# Tuning a minibinder against a Haloferacales thioredoxin fold protein

The starting design is a 92-residue minibinder that rests helices 3 and 4 against a thioredoxin fold domain-containing protein from Haloferacales. All structures and binding outcomes here are computed, not measured.

Target: MTVRLLDFYADWCGPCKTQDPILEEVKEAFGDAFELQKVNVDEEQDVANQYQVRSLPTLIVENDDGVVDRFVGVTQKGDIEAALTEAGA

Starting binder: QSKSSLSSEEERREAIRELEEMLEALERGEYEKVVEGFEKVSKYFERQGLNQDSWYSIVEDFYERLEIGEITEELVEKVKKALRFFLRWLEQ

Modelled complex:
């Protein structure tokens, strides 16, 4: 099972900067159990549209079966880790 | 056809126009018009019950930098990107 966390952000997004260290903690805890994919919405507009991202930051957890969870706004470590575990990480 | 549906569509179109006018004002250095646009679009988000923390973050940054006379080209470009993001969202 391939598990991916998509982090939708922009350089002008203040709350996105708050999200970054939380994601670093999650990556330290889970290691290679998932792939972190950062998506800059100003550069990858089609991807943001595909996932209907209309607020920043937005986190999407997905696996081979599809989207598992979606979080809008700064999301705490515990919620992210629970979603990664649910997805098979 | 409900009155609230027409009002909501009219409010969305007005917010789009305000964002477009703000982009033009930024190009011309007309920062007082940018401030007016921020106020109008912020009221739209509040009336819609939308939590747009990233919007309010850029609004606060612009107001702070304007107060101390530090509107740089870097800040202008960041604000433009933010306005384009919300414009794309509203136009969908």
């Amino acid at each position: 099972m391939t598990v991916r966390l998509l982090d939708f952000y922009a350089d002008w997004c203040g709350p996105c900067k708050t999200q970054d260290p939380i994601l670093e903690e999650v990556k330290e805890a889970f290691g290679d159990a998932f792939e972190l994919q950062k998506v800059n919405v100003d550069e990858e507009q089609d991807v943001a549209n595909q996932y209907q991202v209309r607020s920043l930051p937005t986190l999407i957890v997905e696996n081979d079966d599809g989207v598992v969870d979606r979080f809008v706004g700064v999301t705490q470590k515990g919620d992210i880790e629970a979603a990664l575990t649910e997805a098979g990480a | 056809q409900s009155k609230s549906s027409l009002s909501s569509e009219e409010e969305r179109r007005e917010a789009i126009r305000e964002l477009e006018e703000m982009l033009e004002a930024l190009e011309r250095g007309e920062y007082e018009k940018v401030v007016e646009g921020f106020e109008k679009v912020s009221k739209y988000f509040e009336r819609q019950g939308l939590n747009q923390d990233s919007w309010y973050s850029i609004v606060e940054d612009f107001y702070e930098r304007l107060e101390i006379g530090e509107i740089t080209e870097e800040l202008v470009e960041k604000v433009k990107k933010a306005l384009r993001f919300f414009l794309r969202w509203l136009e969908q």

On binder helix 4, A82, F85 and F86 gather around target W12, with F85 also reaching V41, R54 and L56. Binder K81 lies against target D42, R88 forms a salt bridge with D42, W89 leans on R54, and Q92 hydrogen-bonds to N49 and R54. On helix 3, binder S54 meets target C13 and L56, and S57 meets P15.

Each mutant is built on the baseline, the best design so far. All mutations are in the binder.

## Around target W12, D42 and S55

If K78A were the only difference from the baseline, would predicted binding remain the same? Yes, roughly, so the baseline stands. On helix 4, lysine and alanine both just graze target W12, suggesting that the lysine contributes little. Binder Q52 gains a hydrogen bond to the target's R54 backbone, without evident benefit.

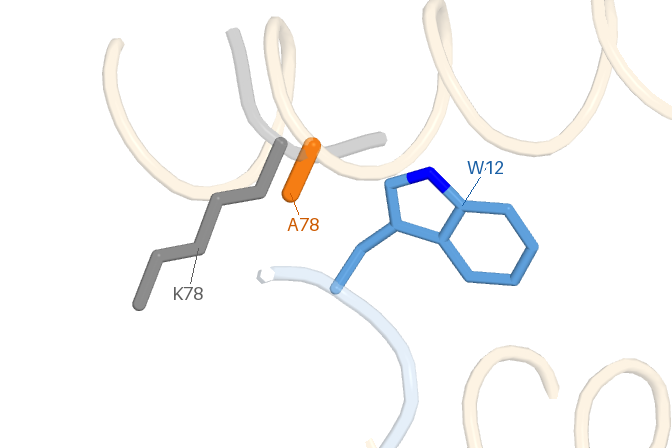
K78A beside target W12, with the old side chain gray, the new one orange and target residues blue. The close-ups each come from a single predicted structure, whose polar contacts are dashed; the description keeps to bonds found in a majority of the models.

Would D53S+I58H+R88I leave the binder binding any differently? Yes, far more weakly in the prediction, with no reliable pose, and the mutant is dropped. On helix 3, D53 and I58 only brush target P15 and W12. Isoleucine cannot reproduce R88's salt bridge to target D42, a plausible cause, though the three effects cannot be separated.

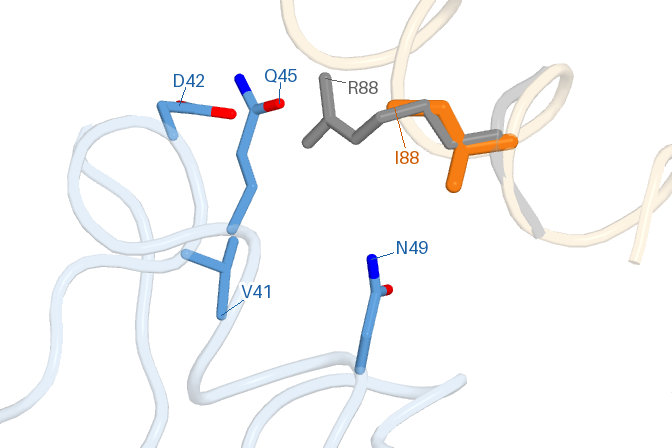
R88I laid onto the earlier design's pose, with target V41, D42, Q45 and N49.

Is N51H expected to enhance or reduce affinity? Neither, so asparagine stays. This loop position goes from grazing target S55 to making a backbone hydrogen bond with it, a kind of bond that needs no particular side chain.

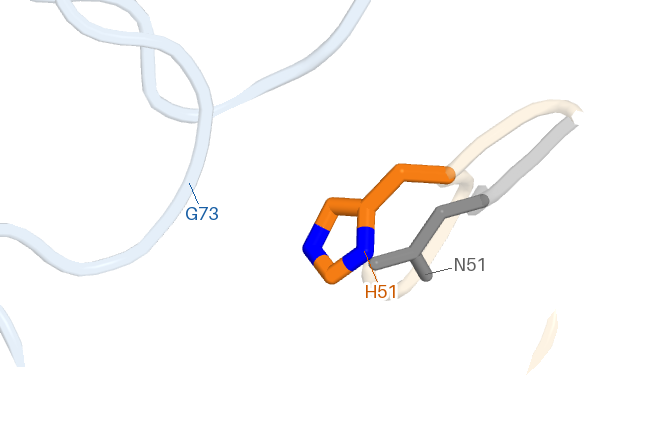
N51H near target G73.

## Helix 4 and target R54

Should W89M be avoided? No, it boosts predicted binding and becomes the baseline. Methionine keeps tryptophan's contact with target R54 and adds a backbone hydrogen bond to it. Binder Q52 and R88 also gain hydrogen bonds to the backbones of target R54 and V41, respectively. The slimmer, flexible side chain may let the helix settle more snugly.

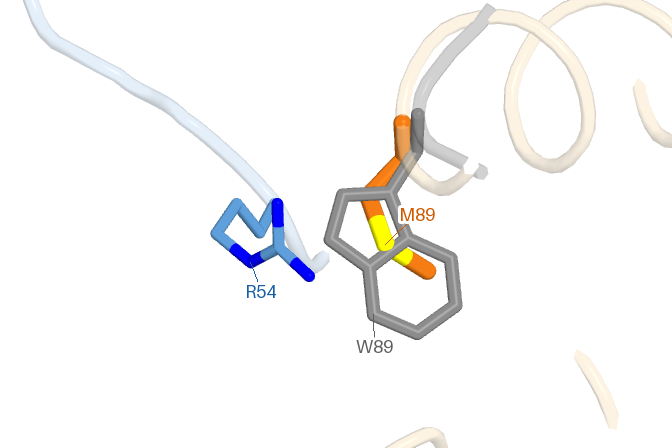
W89M beside target R54.

Can the F85R mutant out-bind the baseline? No, it is predicted to fall far short, with no dependable pose, and is discarded. The phenylalanine sits amid target W12, V41, R54, S55 and L56. Arginine probably fails because it brings a charge into a largely nonpolar pocket, next to the target's own positive R54.

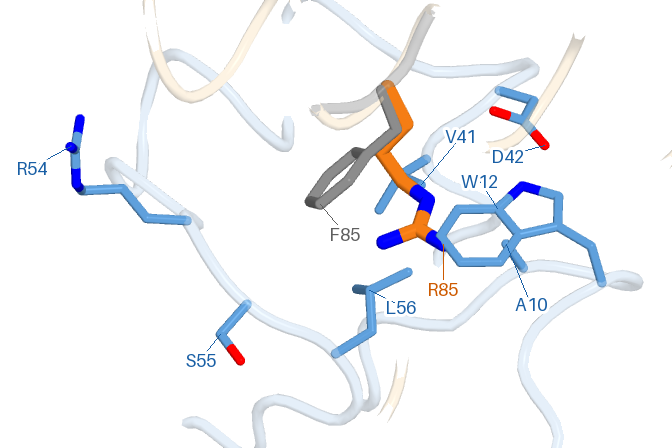
F85R laid onto the earlier design's pose, with target A10, W12, V41, D42, R54, S55 and L56.

True or false: M89D would raise predicted affinity. False; it goes down, and methionine stays. Aspartate forms a salt bridge with target R54, but the backbone hydrogen bond there disappears, and binder R88 loses its bonds to target V41 and D42. The new charge pair apparently does not repay those losses.

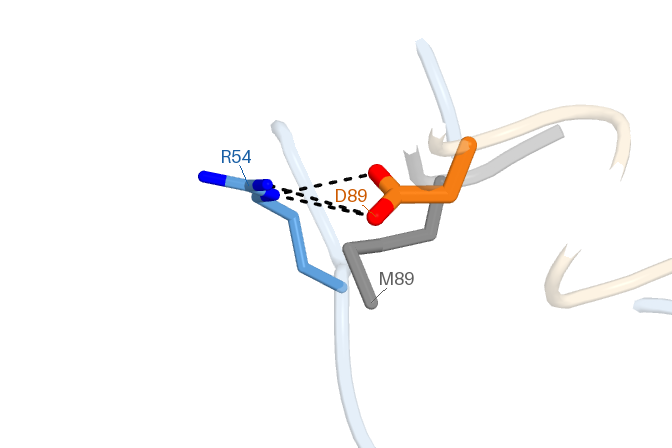
M89D beside target R54.

## Helix 3, its preceding loop and helix 4

If S54A were the only change, would predicted binding hold steady? Yes, and the baseline is retained. Alanine keeps the contacts with target C13 and L56 and adds W12, so the serine hydroxyl seems dispensable. Binder S57 trades its contact with target P15 for a hydrogen bond to the G14 backbone, while binder K81 leaves W12.

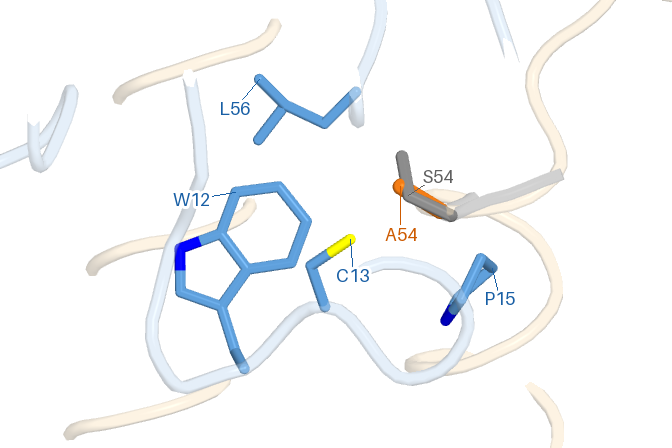
S54A among target W12, C13, P15 and L56.

Would K78L+F86L+R88K alter binding? Yes, the modelled binding is weaker, and the set is rejected. L78 touches target D11 as well as W12, but L86 loses hold of W12. K88 hydrogen-bonds to target Q45 while giving up arginine's bonds to V41 and D42, so positive charge alone may not suffice. Binder N51 and M89 also lose backbone hydrogen bonds. No single mutation can be blamed.

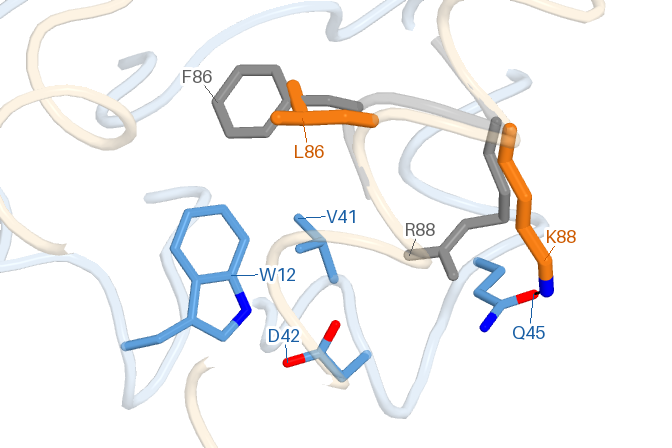
R88K and F86L with target W12, V41, D42 and Q45.

Is N51Q expected to strengthen or weaken binding? Neither, and it is not kept. In this baseline, N51 makes a backbone hydrogen bond to target S55 and touches V72. Glutamine merely skims S55, while binder Q52 picks up contact there. As with histidine, the loop seems to adjust at little cost.

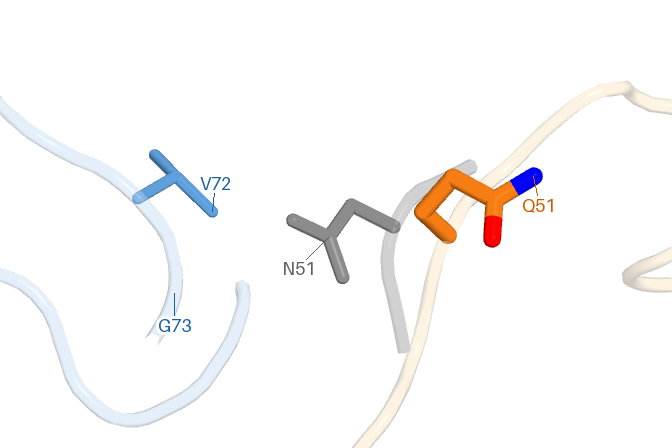
N51Q near target V72 and G73.

Should S54Q+F85H+Q92D be avoided? Yes, predicted binding drops steeply, so the baseline stands. Binder Q54 exchanges target C13 for W12, and D92 loses the hydrogen bond to target N49. H85 retains W12 and L56 and bonds to the R54 backbone, but no longer reaches V41. Binder N51 and Q52 lose hydrogen bonds too. A smaller, more polar ring may suit the pocket poorly, though it is not tested alone.

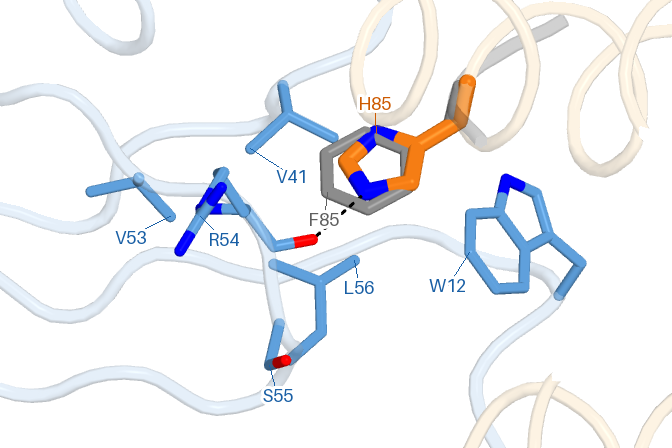
F85H with target W12, V41, V53, R54, S55 and L56.

Can S54F+A82I+F85I out-bind the baseline? No, the prediction is far worse, without a trustworthy pose, and the mutant is set aside. Small side chains facing target C13, L56 and W12 become bulky, while position 85 loses its flat ring. Crowding, a poorly filled pocket or both could be responsible.

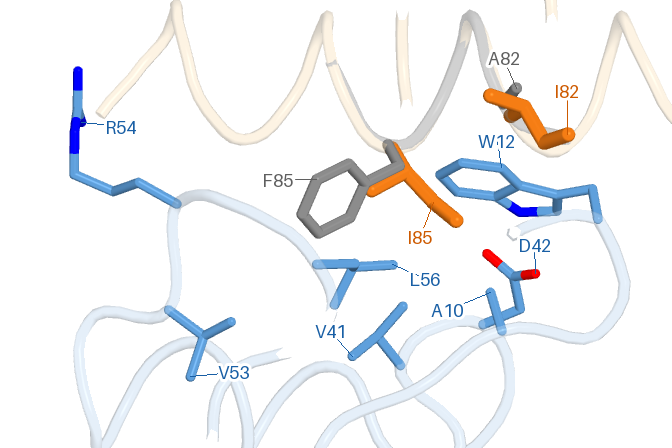
F85I and A82I laid onto the earlier design's pose, with target A10, W12, V41, D42, V53, R54 and L56.

## The W12 face and the edges of the site

True or false: K78R+A82S+F86Y would boost predicted affinity. False; it declines, and none is kept. All three positions still touch target W12, but binder N51, Q52 and M89 lose backbone hydrogen bonds to target S55 and R54. New hydroxyls beside the tryptophan may disturb the fit, although the contacts single out no cause.

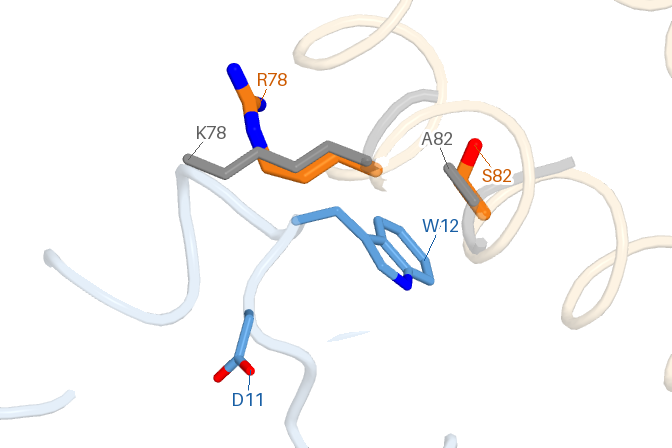
K78R and A82S beside target D11 and W12.

If K81Y were the only difference, would predicted binding stay the same? Yes, essentially, so lysine remains. Tyrosine keeps the contact with target D42 and loses the one with W12. This helix 4 position apparently does not need a positive charge, despite its acidic neighbor.

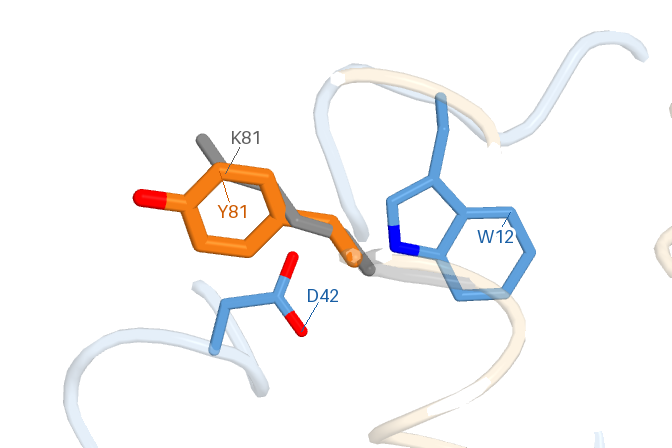
K81Y beside target W12 and D42.

Would V59G+I71V+K78L change how the binder binds? Yes, it is predicted to bind more strongly and becomes the baseline. Positions 59, in helix 3, and 71, in a loop, make no lasting target contact before or after. L78 adds target D11 to its W12 contact, while binder K81 leaves W12 and N51 loses its bond to target S55. Leucine plausibly suits the tryptophan, but K78L also appears in an earlier weaker mutant, and the other two mutations could act through the fold.

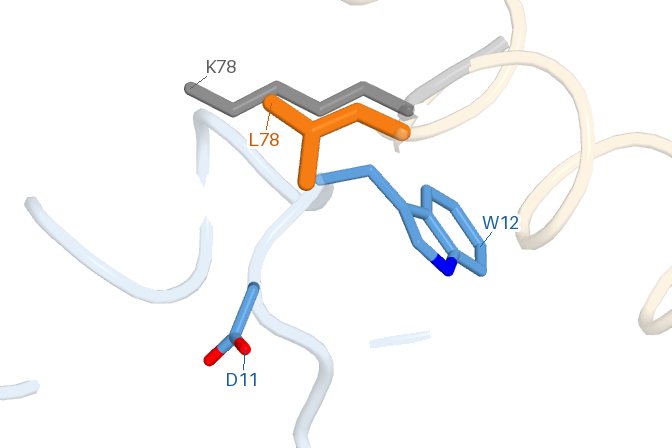
K78L beside target D11 and W12.

Is Q52L+M89V+Q92Y expected to enhance or reduce affinity? Neither, so it is not adopted. Binder L52 and Y92 lose the glutamines' hydrogen bonds to target R54 and N49, and V89 touches R54 without the backbone bond. New contacts may compensate: binder L50 meets target R54, N51 meets V72, and I58 meets W12.

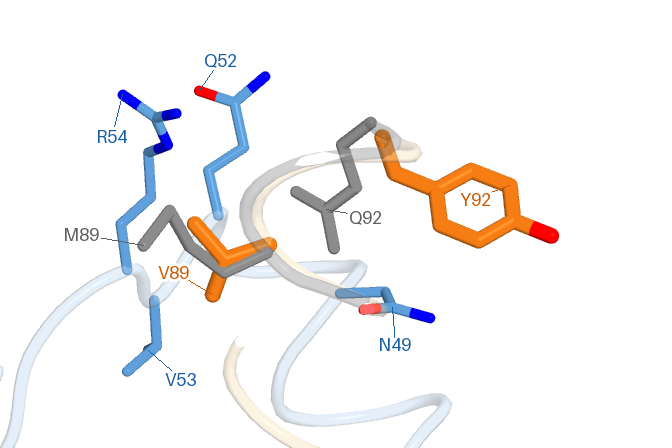
M89V and Q92Y with target N49, Q52, V53 and R54.

Should S54P+A82R+M89Y be avoided? Yes, predicted binding falls sharply, no convincing pose emerges, and the baseline holds. Proline may distort helix 3 near target C13 and L56, arginine may crowd target W12, and tyrosine returns a bulky ring to the spot beside target R54. Their shares are unknown.

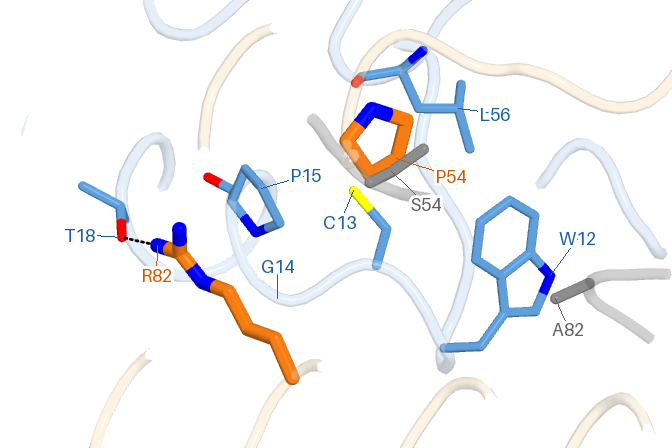
S54P and A82R with target W12, C13, G14, P15, T18 and L56.

## The final complex

The best design carries W89M and V59G+I71V+K78L. It is predicted to bind far better than the start, through a confidently modelled interface.

Final binder: QSKSSLSSEEERREAIRELEEMLEALERGEYEKVVEGFEKVSKYFERQGLNQDSWYSIGEDFYERLEIGEVTEELVELVKKALRFFLRMLEQ

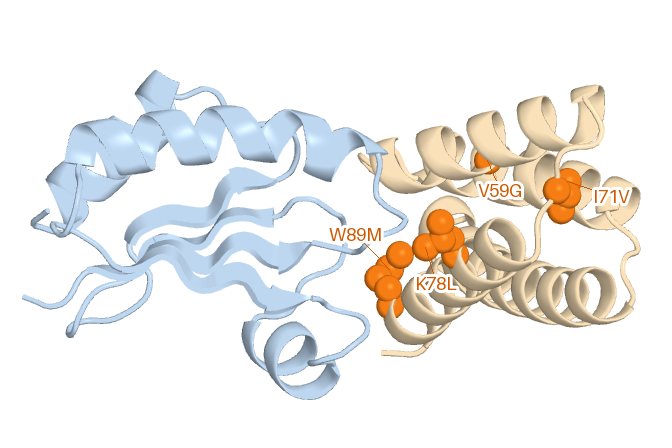
The whole final complex, with the target pale blue, the binder pale orange and side chains that differ from the start as orange spheres.

## What this target wants

The predictions favor a nonpolar center around target W12, V41 and L56, filled by binder F85. Every mutant replacing that ring fares far worse, though only arginine is tested alone. Around target W12, they favor keeping A82 and F86, with leucine a reasonable choice at 78; this evidence comes from combined mutations.

Beside target R54, methionine at binder position 89 is preferred to tryptophan or aspartate, and valine is tolerated in one combination. Binder R88 appears worth keeping for its bonds to target D42 and V41. At binder position 54, serine and alanine serve about equally, while positions 51 and 81 accept the substitutions tried.

The predictions argue against charge in the central pocket and, less certainly, against bulk at binder positions 54 and 82. They also discourage adding a salt bridge at the expense of neighboring bonds.